The site on ribonuclease VapC3 from Mycobacterium tuberculosis poses a mixed chemical problem. Its helices present leucine, methionine and alanine side chains beside charged arginines and a glutamate, so a binder has to cover a greasy surface while leaving those charges paired or wet.

Target sequence: MRASPTSPPEQVVVDASAMVDLLARTSDRCSAVRARLARTAMHAPAHFDAEVLSALGRMQRAGALTVAYVDAALEELRQVPVTRHGLSSLLAGAWSRRDTLRLTDALYVELAETAGLVLLTTDERLARAWPSAHAIG

Starting binder, a 121-residue nanobody: QVQLVESGGALVQPGGSLRLSCAASGFIDGIFAMRWYRQAPGKEREWVAGISVIFGRISYEDSVEGRFTISRDDARNTVYLQMNSLKPEDTAVYYCAARAVPDPDKLRDYWGQGTQVTVSS

Predicted structure:
Amino acid sequence: MRASPTSPPEQVVVDASAMVDLLARTSDRCSAVRARLARTAMHAPAHFDAEVLSALGRMQRAGALTVAYVDAALEELRQVPVTRHGLSSLLAGAWSRRDTLRLTDALYVELAETAGLVLLTTDERLARAWPSAHAIG
Amino acid sequence: QVQLVESGGALVQPGGSLRLSCAASGFIDGIFAMRWYRQAPGKEREWVAGISVIFGRISYEDSVEGRFTISRDDARNTVYLQMNSLKPEDTAVYYCAARAVPDPDKLRDYWGQGTQVTVSS
Repeated sequence: MRASPTSPPEQVVVDASAMVDLLARTSDRCSAVRARLARTAMHAPAHFDAEVLSALGRMQRAGALTVAYVDAALEELRQVPVTRHGLSSLLAGAWSRRDTLRLTDALYVELAETAGLVLLTTDERLARAWPSAHAIG
Repeated sequence: QVQLVESGGALVQPGGSLRLSCAASGFIDGIFAMRWYRQAPGKEREWVAGISVIFGRISYEDSVEGRFTISRDDARNTVYLQMNSLKPEDTAVYYCAARAVPDPDKLRDYWGQGTQVTVSS
């Protein structure tokens, strides 16, 4: 009971900005993000979930999303396959990047670098700051 | 409220093909997923195929994978089920379902009326 690609899916690190764009569907980038991630195996550092939760919460308080919509979106996030990586092994490398990146962003970059994966984001500042980060759309 | 209308069911010979359609209307902005189910006489309703509207990901029940293809037309809010290499065992009423959050309700499943597919010589 699954879609069965003939080759292994591309593995990527995804950040919270890209996931929020998918879940909230309020950005004109939503279709491009969906297309880019549809056939991928997604990875994220574990603080990813907290960042998505915080962003959806801000959107609900601002009136852009309803409580019921956020409830459903969080259930979708729980069910979609994303490999979450613990933060402790990422801390030293993230800290080493403190002069060029916000530390919460540096955790994504460190995961992408140590795993040899592309980091997919809709945050253009992060994409410009790191060569392995690719801005979607 | 989300309304779903299936069409395309017919009588076909074994080995034949059909395309089912499911048009969604009403409060469609809250749809998270669309799915096909089927129910054969005397059996429980079973899931056949689904597409995530959020993630664009598609999945199939094992017995139909390779023969059936689900697709979605965003512009028309319509989901299709292309059924090839049909077998007598595929005979069933086919139902479209949408998983949706119409404001202010909670996440719910909405169902169409069903369309009959009969595979026999």

Numbering is sequential along each chain, with no antibody scheme applied. Every structure and outcome here is computed, and none is measured in a lab.

At the start, the binder's CDR1 loop meets target R25 and the helix spanning Y69 to E76. CDR2 covers the patch around target L22 and reaches R34, while CDR3 rests on target A68 and A72.

## Step 1: CDR2 and CDR3

The substitutions are I54L, F55K and V101F. Binder I54 touches target L22, L23, R25 and R34, F55 lies against target M19, L22, E76 and V80, and V101 meets target A68.

Together, these changes in the binding region are predicted to strongly disfavor binding. No reliable pose emerges. Putting lysine into a hydrophobic patch is a plausible cause, though it is not tested alone.

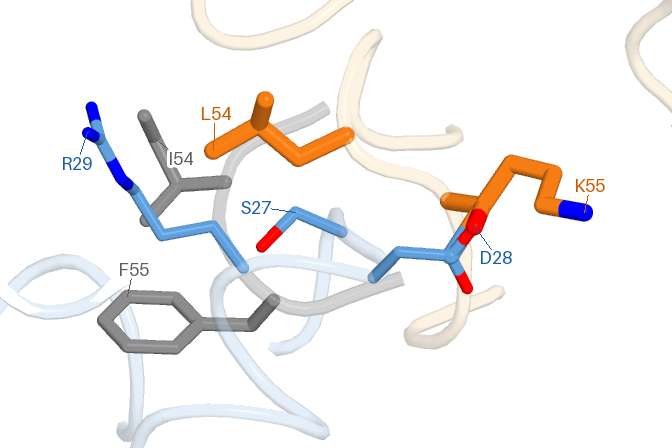
F55K and I54L near target S27, D28 and R29, with the old binder overlaid on the new pose (old side chains gray, new orange, target blue). Throughout, dashed lines are the polar contacts of just the one model drawn; some don't hold up in repeat predictions, and the text doesn't count them.

## Step 2: CDR1 and CDR2

Next come D29Q, G30E and I58L. Binder D29 makes a backbone hydrogen bond to target R25, G30 grazes that arginine, and I58 has no lasting contact.

Against the running best, the variant loses heavily on predicted affinity. Its placement is too uncertain to read contacts from. CDR1 may not accommodate these longer side chains.

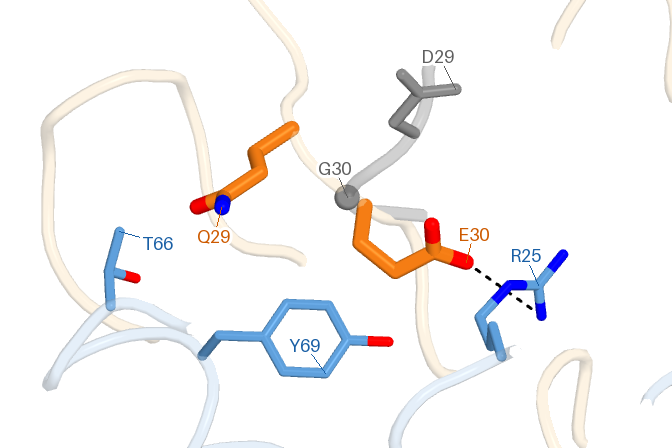
G30E and D29Q with target R25, T66 and Y69.

## Step 3: CDR2 and CDR3

This step combines V53Y, G56D and D103Q. Binder V53 has a backbone hydrogen bond to target R34, G56 skims target R34 and A38, and D103 brushes target T66.

Carrying these, the binder forms a far weaker modelled interaction than the running best, with no dependable pose. A bulky tyrosine or the loss of glycine could distort CDR2.

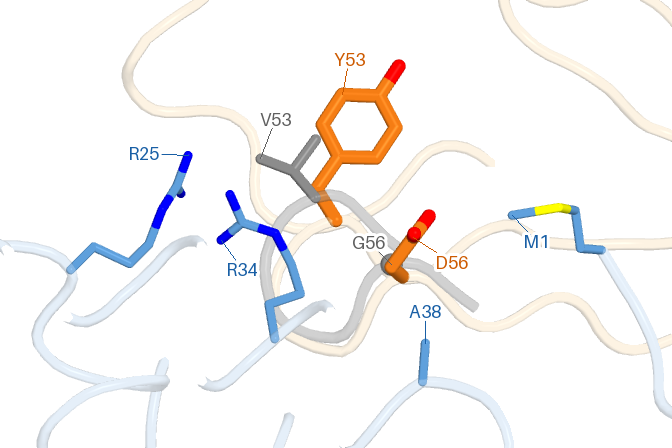
G56D and V53Y with target M1, R25, R34 and A38.

## Step 4: CDR1 and CDR2

The substitutions are F32V, V53S and G56E. Binder F32 lies across target Y69, A72, A73 and E76, while V53 and G56 sit by target R34.

The set is predicted to sharply disfavor binding, and the pose is unresolved. Valine probably covers less helix than the ring does, but either CDR2 change could contribute.

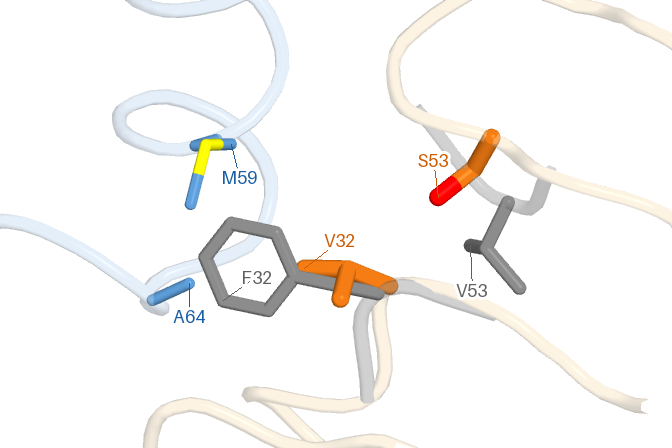
F32V and V53S near target M59 and A64, with the old binder overlaid on the new pose.

## Step 5: CDR1 and CDR3

I31Q is paired with R99Y. Binder I31 makes a backbone hydrogen bond to target R25, and R99 just reaches target E75 and Q79.

The pair loses badly to the running best, still the starting design, on computed affinity. No trustworthy contacts are available to explain it, though isoleucine may help shape CDR1.

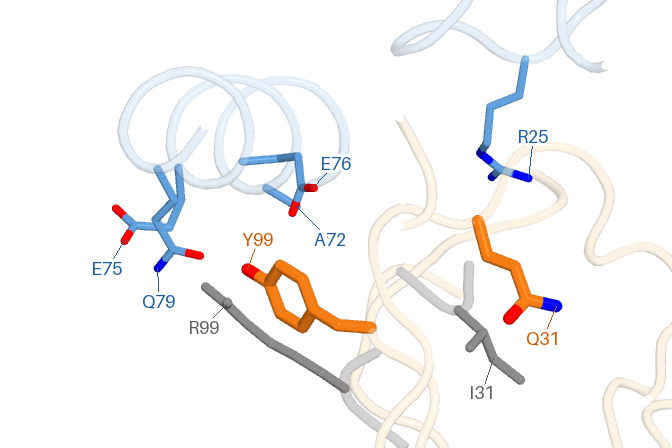
R99Y and I31Q with target R25, A72, E75, E76 and Q79.

## Step 6: CDR1 and CDR3

D29N and P102N alter a backbone partner of target R25 and a proline with no persistent contact.

With both, the predicted interaction is stronger, and this variant becomes the running best. Binder N29 keeps the hydrogen bond and N102 finds no steady partner, so contacts do not explain the gain. Removing a charge or freeing CDR3 might.

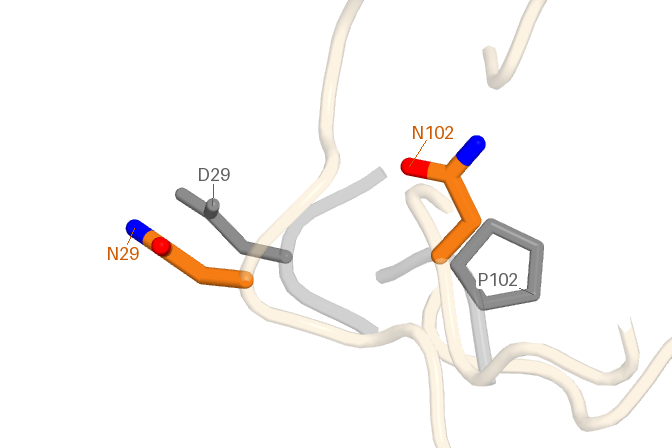
D29N and P102N, with no target residue near enough to draw.

## Step 7: CDR1 and CDR2

The substitutions are N29F, R57Y and I58T. Binder N29 bonds to target R25, and I58 has no regular partner. Binder R57 hydrogen-bonds to the backbone of target L37 and T40 and leans on A38.

In the prediction, these changes probably disfavor binding, and they are dropped. Binder F29 meets target T66, Y57 meets target V80 and P81, and I54 adds target E76. These contacts may not repay the lost hydrogen bonds.

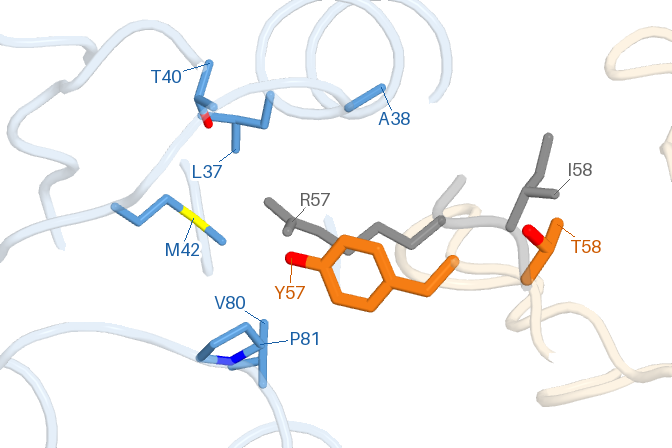
R57Y and I58T with target L37, A38, T40, M42, V80 and P81.

## Step 8: All three loops

G30N, G56L and R99K come together. Binder G30 lightly touches target R25 and Y69, G56 skims target R34 and A38, and R99 now lacks a steady contact.

The variant roughly ties the running best on predicted affinity and is not kept. Binder L56 settles on target R34 and A38, R57 trades target A38 for V80, and binder R72 no longer crowds the like-charged target R34. Gains and losses may cancel.

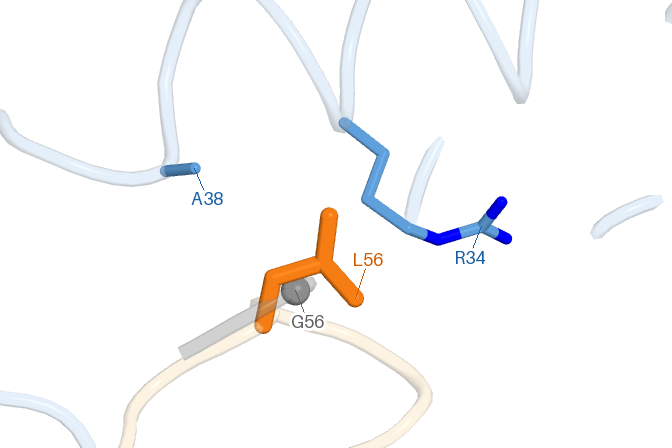
G56L with target R34 and A38.

## Step 9: CDR2

G56L returns with I58T, replacing the glycine near target R34 and A38 and an unengaged isoleucine.

The modelled interaction about matches that of the running best, which stands. Binder L56 rests on target R34, R57 again trades target A38 for V80, and T58 stays unengaged. Leucine seems tolerated without adding much.

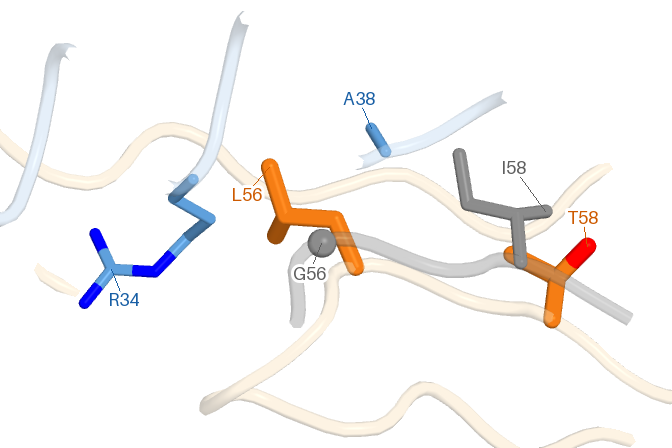
G56L and I58T with target R34 and A38.

## Step 10: All three loops

G30N and G56L now join P104S. Both glycines only graze the target, and binder P104 has no stable contact.

The combination is predicted to slightly favor binding and is carried forward. Binder L56 covers target R34 and A38, and R57 gives up the latter. N30 remains peripheral and S104 unengaged. Comparison with step 8 suggests a benefit from serine at 104 or from retaining R99, perhaps through loop shape.

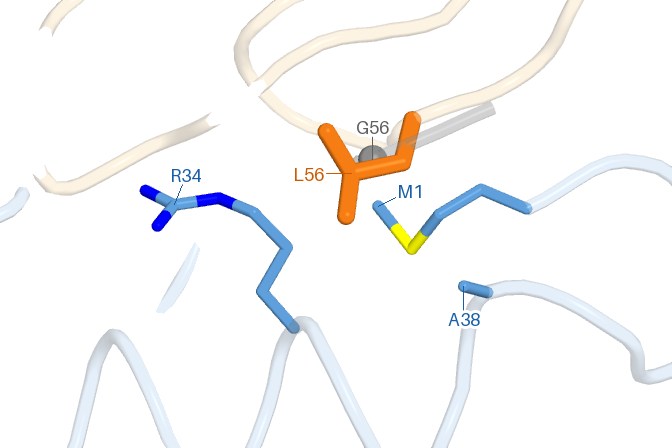
G56L with target M1, R34 and A38.

## Step 11: CDR1

N29Q and F32I change a backbone partner of target R25 and the ring spanning target Y69, A72, A73 and E76.

Against the running best, the variant loses by a wide margin on expected affinity. Binder Q29 loses the hydrogen bond, I32 misses target A73, I54 leaves target R25, and L107 leaves target A72. New contacts with target M1, R2 and L77 suggest a shifted binder. Either substitution could be responsible.

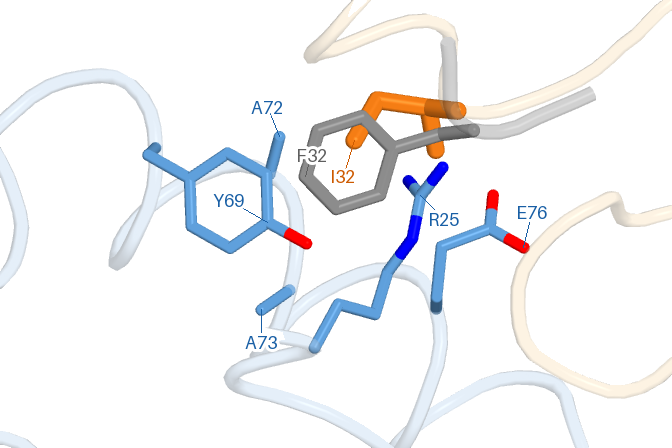
F32I with target R25, Y69, A72, A73 and E76.

## Step 12: CDR1 and CDR3

I28T, A33T and D103P replace residues with no consistent target contact.

Carrying them, the binder forms a slightly stronger predicted interaction and becomes the running best. Binder T33 just reaches target E76, and N29 gains a hydrogen bond to the backbone of target R25. The loops may be subtly better positioned, but no single substitution can be credited.

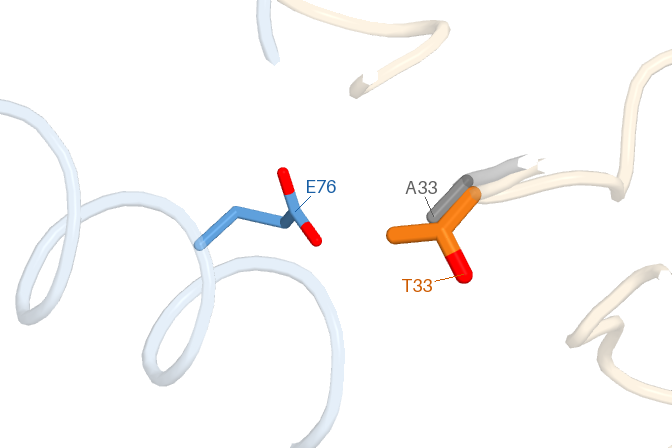
A33T with target E76.

## Step 13: CDR2

The substitutions are I54D and R57D. Binder I54 contacts target L22, L23, R25, R34 and E76. Binder R57 bonds to the backbone of target L37 and T40 and touches V80.

The pair is computed to strongly disfavor binding, leaving no credible pose. Aspartate is likely costly to bury among leucines, and its side chain cannot donate hydrogen bonds as arginine's does.

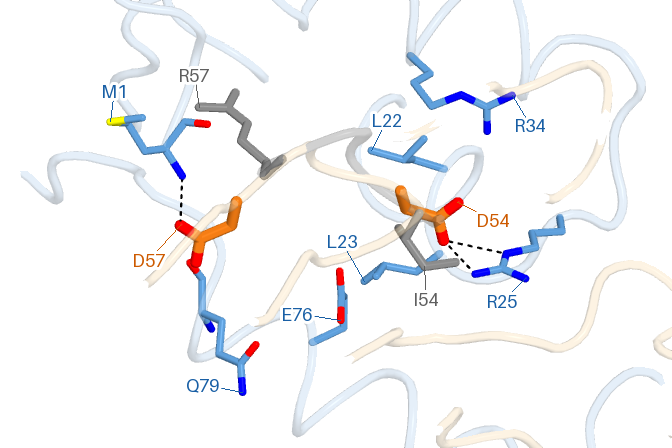
I54D and R57D with target M1, L22, L23, R25, R34, E76 and Q79.

## Step 14: CDR2 and CDR3

F55M comes with K106S. Binder F55 nestles among target M19, L22, L23, E76 and V80, while K106 brushes target A68.

The variant loses to the running best on predicted affinity. Binder M55 touches target L22, M42 and V80, and S106 stays marginal. Binder R57 gains a salt bridge with target E76, but V53 loses its bond to target R34. Flexible methionine may seat CDR2 less well than the ring, though its effect is not isolated.

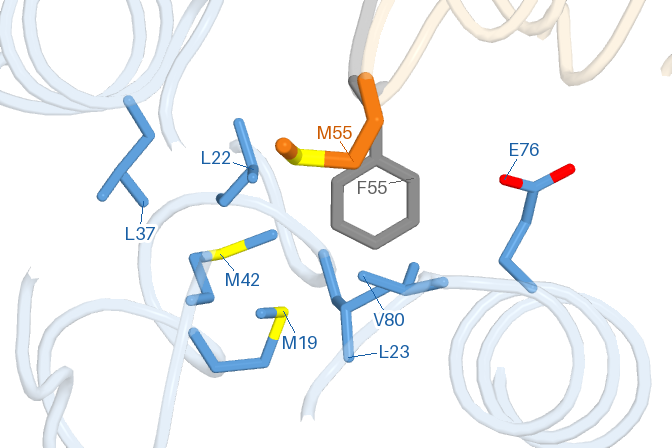
F55M with target M19, L22, L23, L37, M42, E76 and V80.

## Step 15: CDR1 and CDR2

N29D and L56G restore two starting residues. Binder N29 touches target R25 and bonds to its backbone, and L56 covers target R34 and A38.

The computed interaction roughly matches that of the running best, which is retained. Binder D29 has a backbone bond to target R25 and R57 regains target A38, while I54 loses target L22 and E76. Neither replaced residue appears essential in this background.

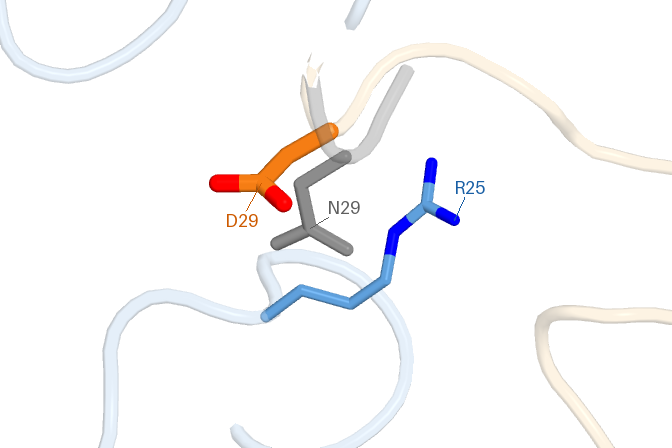
N29D with target R25.

## The best design

The step 12 design is best overall, with predicted binding far better than at the start. It carries I28T, D29N, G30N, A33T, G56L, P102N, D103P and P104S.

Final sequence: QVQLVESGGALVQPGGSLRLSCAASGFTNNIFTMRWYRQAPGKEREWVAGISVIFLRISYEDSVEGRFTISRDDARNTVYLQMNSLKPEDTAVYYCAARAVNPSDKLRDYWGQGTQVTVSS

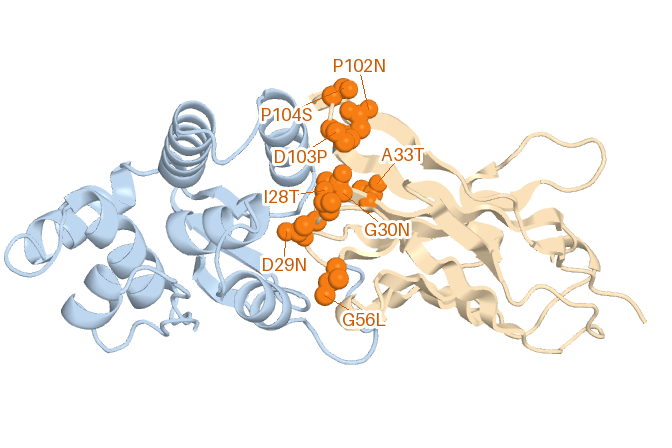
The final complex, with the target pale blue, the binder pale orange and side chains that differ from the start as orange spheres.

## What this target wants

The predictions favor a hydrophobic center inherited from the start: aliphatic I54 and aromatic F55 over target L22 and L23, and aromatic F32 along the target helix from Y69 to E76.

Around it they favor polar anchors. Binder N29 and I31 bond to target R25, V53 and I54 to target R34, S52 to target E76, and the long donor R57 to the backbone of target L37 and T40. Binder D74 forms a salt bridge with target R34, and D105 engages target T66 and A68, though positions 52, 74 and 105 are never varied.

The modelled gains come from combinations at the rim or away from the target, and binder position 56 accepts glycine or leucine. Since substitutions always come in groups, the warnings are inferences: avoid charge at binder 54 and 55, acids at 56, glutamine at 29, and the loss of R57 or either central phenylalanine.